Scientist: What is the target, and where does the binder sit?

Colleague: It is a JAB domain-containing protein from Bacillaceae. The site is mostly helical, mixing hydrophobic and charged side chains, and a 93-residue minibinder lays two helices against it. All structures and outcomes here are computed predictions, with no binding measured.

Scientist: The target sequence is: MSAKRILSAFGLASHIRRYKKDEGYIVRSPEDAAKFFNDLEGLQQEYFDAIFLNTKNVVISRKNIFKGSLNASIVHPRETFKDAIRLSAASIVVAHNHPSGNANPSREDIEVTKRLSEVGKTVGIELLDHVIIGSGGSFVSMKEKGFV

The starting binder, our first incumbent, is: EEEEEAVELEAEAAEAELAALAYRLRTMIRRIRRRLRRSGGSGGGSRERREILELALEIVEETIEEAENALDRIRRFRKKMRRRRRRRRRRQQ

Predicted starting complex, target first:
Amino acid sequence: MSAKRILSAFGLASHIRRYKKDEGYIVRSPEDAAKFFNDLEGLQQEYFDAIFLNTKNVVISRKNIFKGSLNASIVHPRETFKDAIRLSAASIVVAHNHPSGNANPSREDIEVTKRLSEVGKTVGIELLDHVIIGSGGSFVSMKEKGFV
Amino acid sequence: EEEEEAVELEAEAAEAELAALAYRLRTMIRRIRRRLRRSGGSGGGSRERREILELALEIVEETIEEAENALDRIRRFRKKMRRRRRRRRRRQQ
Repeated sequence: MSAKRILSAFGLASHIRRYKKDEGYIVRSPEDAAKFFNDLEGLQQEYFDAIFLNTKNVVISRKNIFKGSLNASIVHPRETFKDAIRLSAASIVVAHNHPSGNANPSREDIEVTKRLSEVGKTVGIELLDHVIIGSGGSFVSMKEKGFV
Repeated sequence: EEEEEAVELEAEAAEAELAALAYRLRTMIRRIRRRLRRSGGSGGGSRERREILELALEIVEETIEEAENALDRIRRFRKKMRRRRRRRRRRQQ
């Protein structure tokens, strides 16, 4: 009982609960990422979520990192990459929604994307994409826009 | 008794995993610190690169501190379990 609490408190749950490689969701394209995050569509608040991927691009975990308006000065690479390190992720994908339904990136979205990409390169956990979820199945891939 | 053995095996695996993670993080810290020393004399763009390196270092330093604290707790837990097993053996003899 005590050992499980220590493991859970540190966030090493991936050692105990793992997706099977062949049965997990695989992210091969921006469309795959957008489909995975489609539950963010239609929400009345902004959610900033991350998925953590293994070397085969299989999702090993998903977490909500932040809730509320995205702000370039409040980018939280700290929480994102601490979790990525704990999970031994090879790469990450992040997403957020625009309650307006318009997936076009703001200046803040671009700045956040570039900052996360640079931190990822430094710690060796690549940011593969940042997808912005809009209405009607619309999304924008920041990688396709050239900001990753 | 069987549950205690399973708990001890889980704790042993957890200790090994945490120790391996701490080792990798120390290596990463050394690499980032080396890059920070090299960046101190560069012109142009060096402020932005230095800011990213400092942020990455903060992230890794916080993570290793947490990992080392968890490692200490696992090691104390395992020591207590070994002492409890010895006490039970003496009482059964």

Does the binder attach better after Glu66Val?

Colleague: No, it is predicted to attach less well, so the swap is dropped. On binder helix 2, Glu66 touches the target's Phe10 and forms salt bridges with its Lys82 and Arg86. Valine only grazes target Leu12 and Arg86, and binder Glu62 also loses its bridge to Lys82. This basic patch seems to favor an acidic partner.

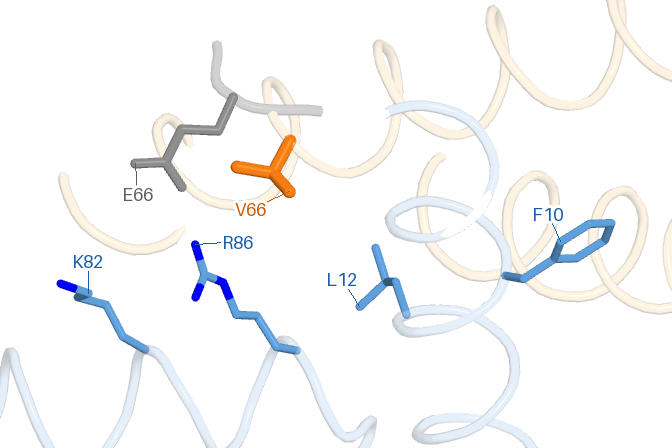
Binder swap Glu66Val, with the old side chain gray, the new one orange, and target Phe10, Leu12, Lys82 and Arg86 blue. Throughout, dashed lines are the polar contacts of just the one model drawn; the description keeps to bonds found in a majority of the models.

Scientist: Does Met28Glu retain, exceed or fall short of the incumbent's binding?

Colleague: It falls far short in the prediction. Met28, on binder helix 1, rests against target Val123, whereas glutamate just brushes that residue and Thr122. A charge probably fits poorly in this nonpolar spot.

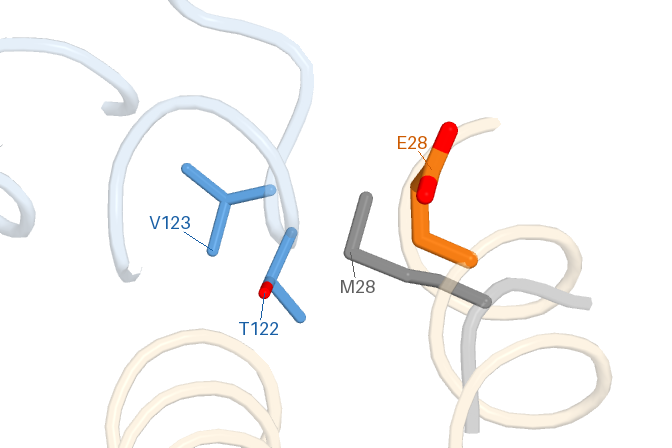
Binder swap Met28Glu beside target Thr122 and Val123.

Scientist: After Ile74Leu, does binding go down?

Colleague: No, predicted binding stays level, and the incumbent keeps Ile74. Either side chain reaches from helix 2 to target Ala3 and Ile6, although binder Arg73 loses touch with Ile6 in the variant. These similarly sized hydrophobes appear interchangeable here.

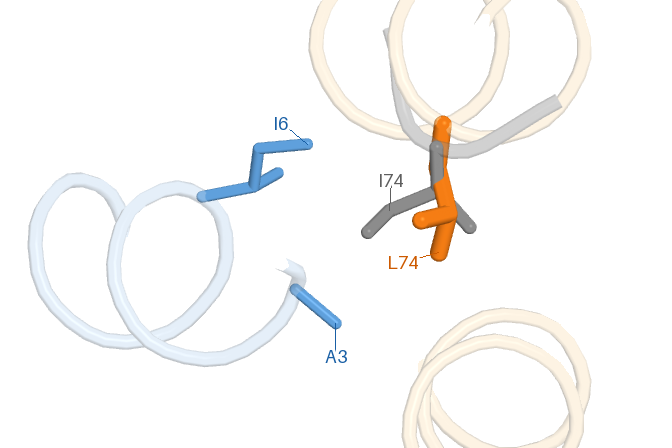
Binder swap Ile74Leu beside target Ala3 and Ile6.

Scientist: Does Leu18Glu damage binding?

Colleague: It doesn't; modelled binding is about the same, and the swap is not kept. This helix 1 position trades contact with target Phe10 and Leu12 for a salt bridge to target Arg86, while binder Glu66 loses its own bridge to that arginine. The new pairing, with fresh contacts elsewhere, may offset the losses.

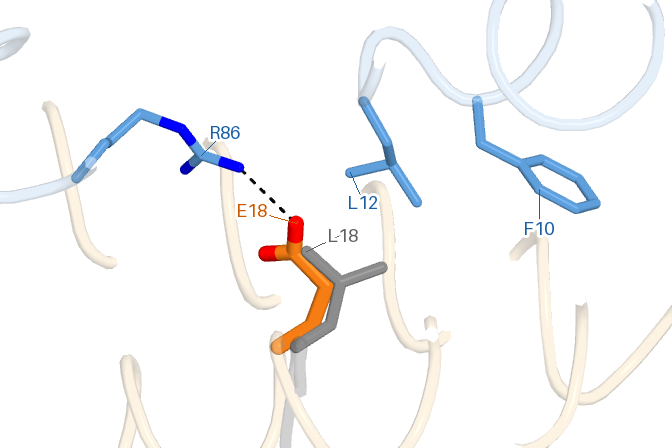
Binder swap Leu18Glu among target Phe10, Leu12 and Arg86.

Scientist: What is the expected outcome of Ala56Gln?

Colleague: Probably greatly diminished binding. Ala56, on binder helix 2, lies against target Thr122, and the variant cannot be placed reliably on the target. My inference is that there is too little room for a long, polar side chain.

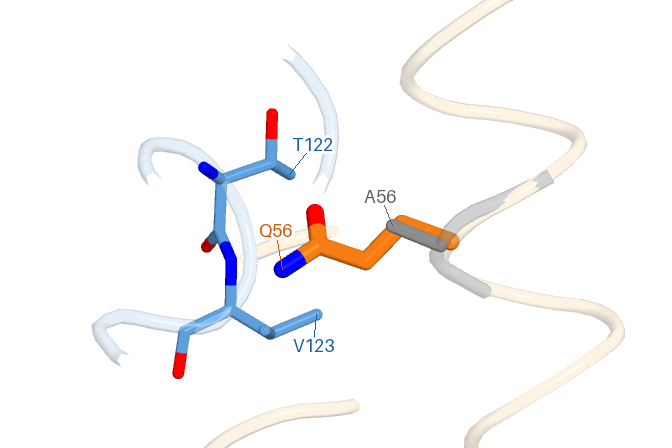
Binder swap Ala56Gln, laid onto the earlier design's pose, beside target Thr122 and Val123.

Scientist: Does the binder attach better with Glu10Gln, Arg24Gln, Ile59Leu and Glu66Ile together?

Colleague: No, it is predicted to attach far less well, with no dependable arrangement on the target. In the incumbent, Glu10 and Arg24 only skim target Lys4 and Ser88, respectively. Binder Ile59, however, nestles among target Pro77, Arg78, Phe81 and Lys82, and binder Glu66 pairs with the basic patch. Removing that acid may contribute, as it appears to with valine, but this round cannot separate the swaps.

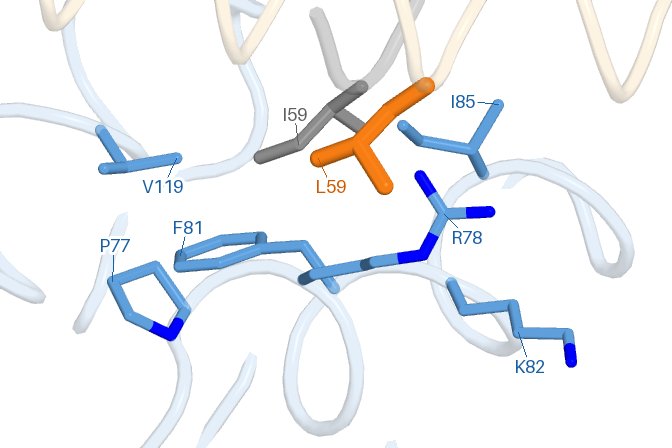
Binder swap Ile59Leu among target Pro77, Arg78, Phe81 and Lys82.

Scientist: Does Ile59Val alone match the incumbent, exceed it or fall short?

Colleague: Its computed binding falls far short. Valine keeps target Arg78, Phe81 and Lys82 but loses Pro77, and a new hydrogen bond from binder Arg24 to target Ser88 does not rescue it. Being one carbon smaller, valine may fill this hollow less completely.

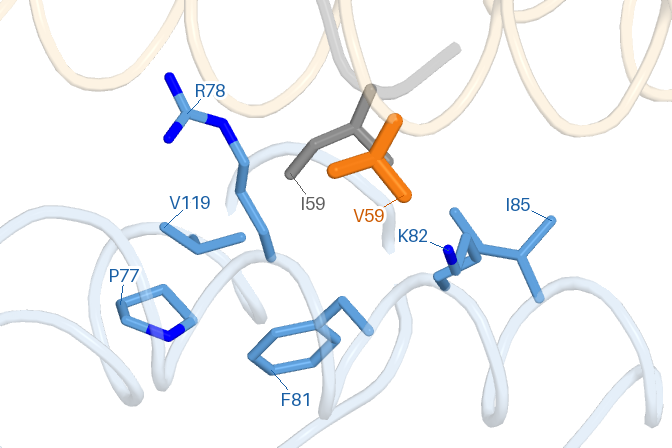
Binder swap Ile59Val among target Pro77, Arg78, Phe81 and Lys82.

Scientist: Does binding drop after Arg73Glu?

Colleague: Yes, it is predicted to drop. Arg73, on binder helix 2, leans on target Ile6, while glutamate instead forms a salt bridge with target Arg5, and the binder shifts. Helix 1 gains some contacts, but its Ala14, Leu18 and Leu25 lose target Leu7, Phe10 and Ile85, respectively. The new charge pair may come at the cost of better packing elsewhere.

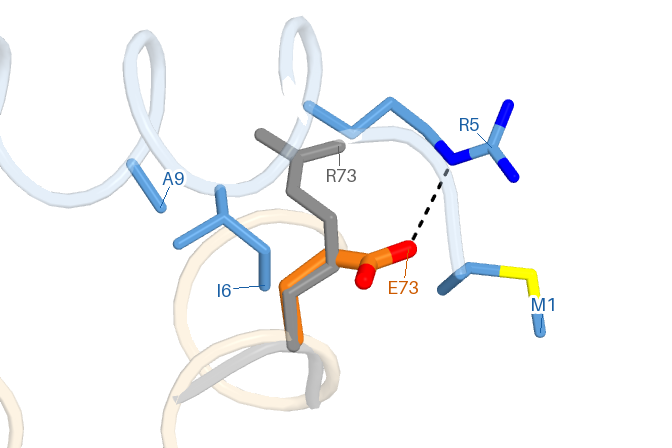
Binder swap Arg73Glu, with the old binder laid onto the new pose, near target Met1, Arg5, Ile6 and Ala9.

Scientist: Does Glu58Gln harm binding?

Colleague: It doesn't; predicted binding is stable, and the starting design remains the incumbent. Glu58, on binder helix 2, forms a salt bridge with target Arg78, which glutamine hardly reaches. That bridge seems dispensable, perhaps because binder Glu62 also pairs with the same arginine.

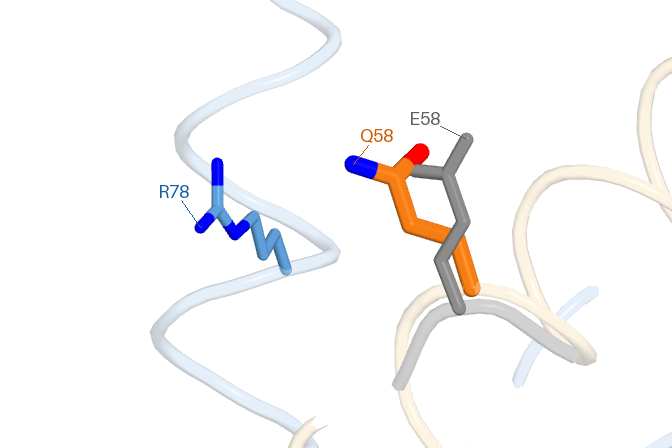
Binder swap Glu58Gln beside target Arg78.

Scientist: What should we expect from Met28Leu?

Colleague: Probably improved binding, and on that prediction it becomes the incumbent. Both side chains sit against target Val123, so the contacts alone do not explain the gain. Leucine stays nonpolar, unlike the earlier glutamate, and is less flexible than methionine, so it may settle into place more readily.

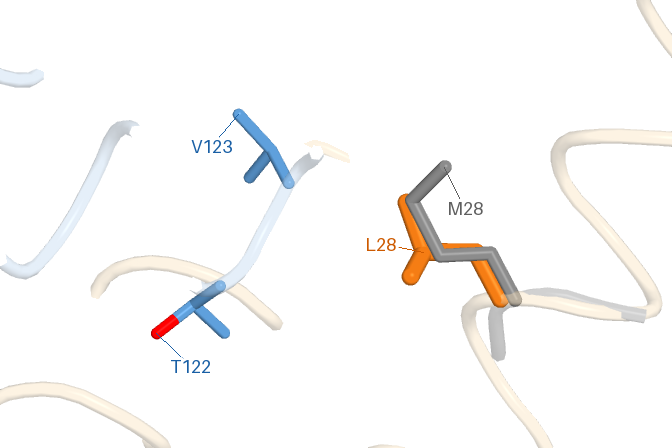
Binder swap Met28Leu beside target Thr122 and Val123.

Scientist: With Leu28 in place, does the binder attach better after Glu17Asn, Ile32Val, Ile52Phe and Thr63Leu?

Colleague: No, its modelled attachment is far poorer, and no trustworthy placement emerges. Beforehand, Glu17 and Ile32 on binder helix 1 meet target Leu12 and Thr122, respectively. On helix 2, Ile52 meets target Glu118 and Val119, and Thr63 meets target Ile85. Extra bulk at 52 or 63 could crowd the interface, but no single swap can be blamed.

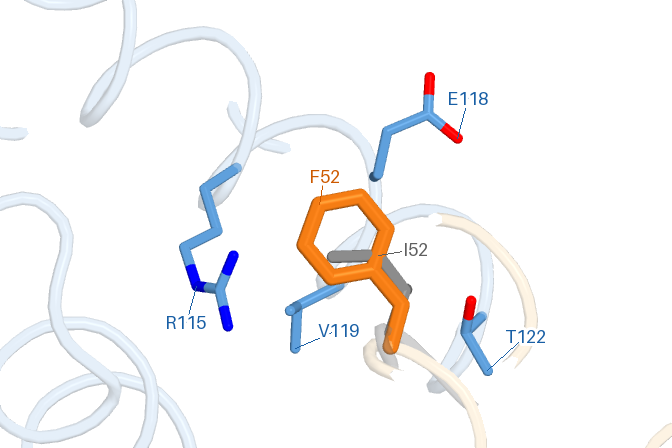
Binder swap Ile52Phe, laid onto the earlier design's pose, near target Arg115, Glu118, Val119 and Thr122.

Scientist: How does a variant with Ala11Tyr, Glu17Gln, Ala67Ile and Arg73Glu compare with the incumbent?

Colleague: It exceeds it in predicted binding, and all four swaps carry forward. Binder Ala11 scarcely reaches target Ala3, whereas tyrosine lies against both Ala3 and Leu7. Binder Gln17 keeps the contact with target Leu12 and adds a hydrogen bond to target Arg17. Binder Ile67 meets target Phe10 as alanine does, but offers more nonpolar surface. Fuller packing and the hydrogen bond may help, though none of these is isolated.

Scientist: What does binder Glu73 do this time?

Colleague: It stays against target Ile6, as arginine does, without the bridge to target Arg5. A swap that is unfavorable alone can belong to a favorable set, which does not show that it helps.

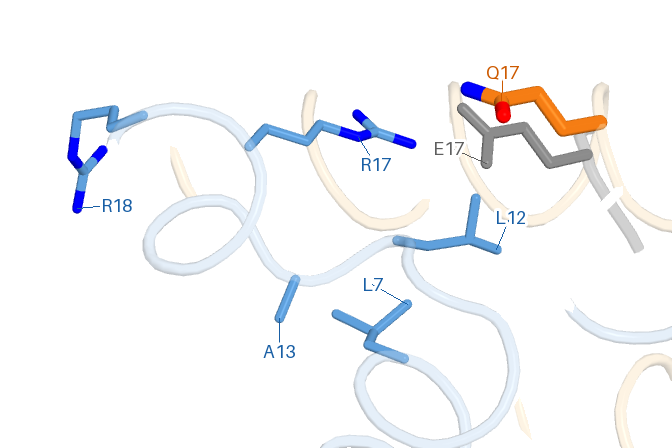
Binder swap Glu17Gln near target Leu7, Leu12, Ala13, Arg17 and Arg18.

Scientist: Does binding go down with Leu18Val, Leu53Met, Ile59Val and Ile67Thr?

Colleague: Yes, computed binding goes down, so the incumbent stands. Binder position 18 keeps target Phe10 but loses Leu12, and position 53 only grazes target Thr122 either way. Binder Thr67 still meets Phe10, with a more polar side chain. Binder Val59 keeps the same partners as Ile59, which in this incumbent already lacks the contact with target Pro77. Shrinking three hydrophobic side chains plausibly loosens the fit, but their shares are unknown.

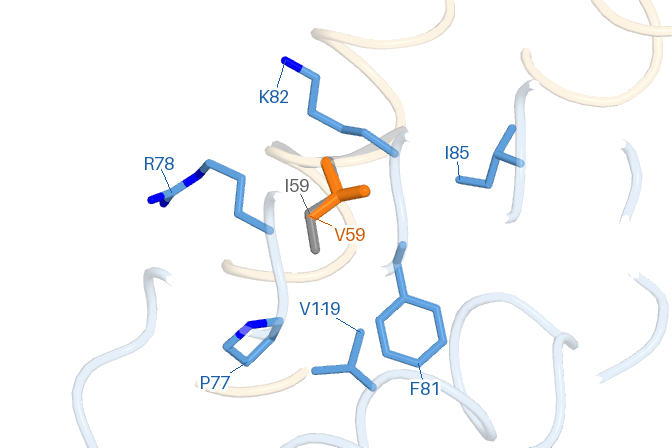
Binder swap Ile59Val near target Pro77, Arg78, Phe81 and Lys82.

Scientist: Does Glu10Ile damage binding?

Colleague: It doesn't; binding is expected to hold steady, and the incumbent keeps Glu10. That helix 1 glutamate touches target Leu7 and hydrogen-bonds to the backbone and side chain of target Ser14. Isoleucine merely brushes target Leu7 and His15. Perhaps those hydrogen bonds offer little over bonds to water.

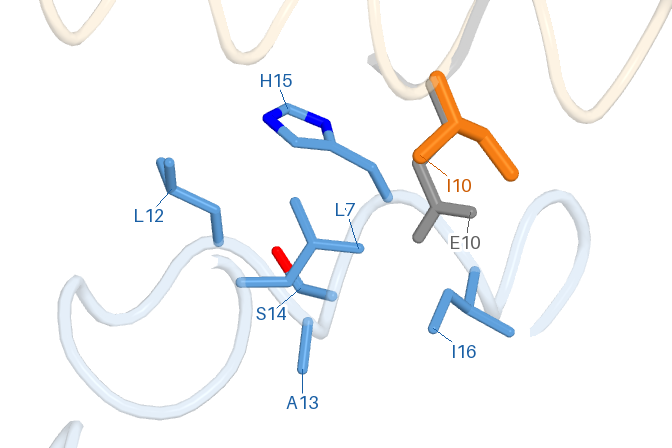
Binder swap Glu10Ile near target Leu7, Ser14 and His15.

Scientist: What is the expected outcome of Arg35Lys, Glu58Pro, Glu62Asp and Glu66Arg?

Colleague: Probably much weaker binding, and the variant's position on the target is uncertain. Binder Arg35 has only a glancing contact with target Thr122, but the three glutamates together engage target Arg78, Lys82 and Arg86. Proline can disrupt a helix, aspartate shortens the reach, and arginine brings positive charge to a positive patch. Any of these could contribute.

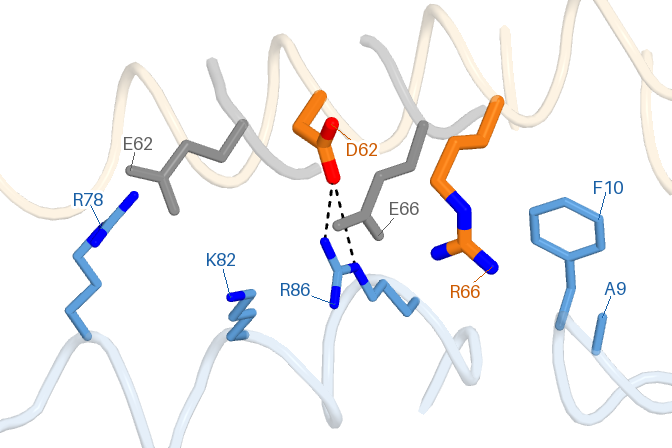
Binder swaps Glu66Arg and Glu62Asp near target Phe10, Arg78, Lys82 and Arg86.

Scientist: Which design is best overall?

Colleague: The one carrying Ala11Tyr, Glu17Gln, Met28Leu, Ala67Ile and Arg73Glu. Its predicted binding is far better than the starting design's, and its interface is modelled with confidence.

Its sequence is: EEEEEAVELEYEAAEAQLAALAYRLRTLIRRIRRRLRRSGGSGGGSRERREILELALEIVEETIEEIENALDEIRRFRKKMRRRRRRRRRRQQ

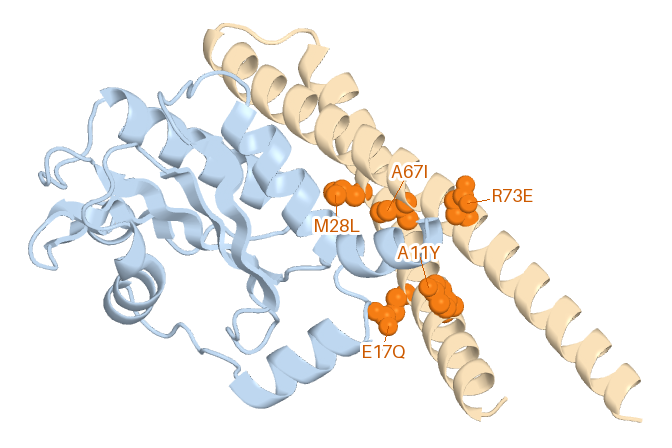
The whole final complex, with the target pale blue, the binder pale orange, and side chains that differ from the start as orange spheres.

Scientist: So what does this target want from a binder?

Colleague: The predictions favor closely fitted nonpolar side chains: leucine at binder position 28 against target Val123, a small alanine at 56 against target Thr122, and isoleucine at 59 beside target Phe81. They also favor glutamate at binder position 66, which joins Glu62 in facing the target's basic patch.

Toward the target's N-terminus, binder Tyr11, Gln17, Ile67 and Glu73 are favored as a set, covering target Ala3, Ile6, Leu7, Phe10 and Leu12 and hydrogen-bonding to its Arg17. Binder positions 10, 18, 58 and 74 each tolerate at least one alternative.

The predictions argue against a negative charge at 28, a long polar side chain at 56, a shorter one at 59, and losing the acid at 66. They also suggest caution with any new salt bridge that comes with a shift away from existing hydrophobic contacts.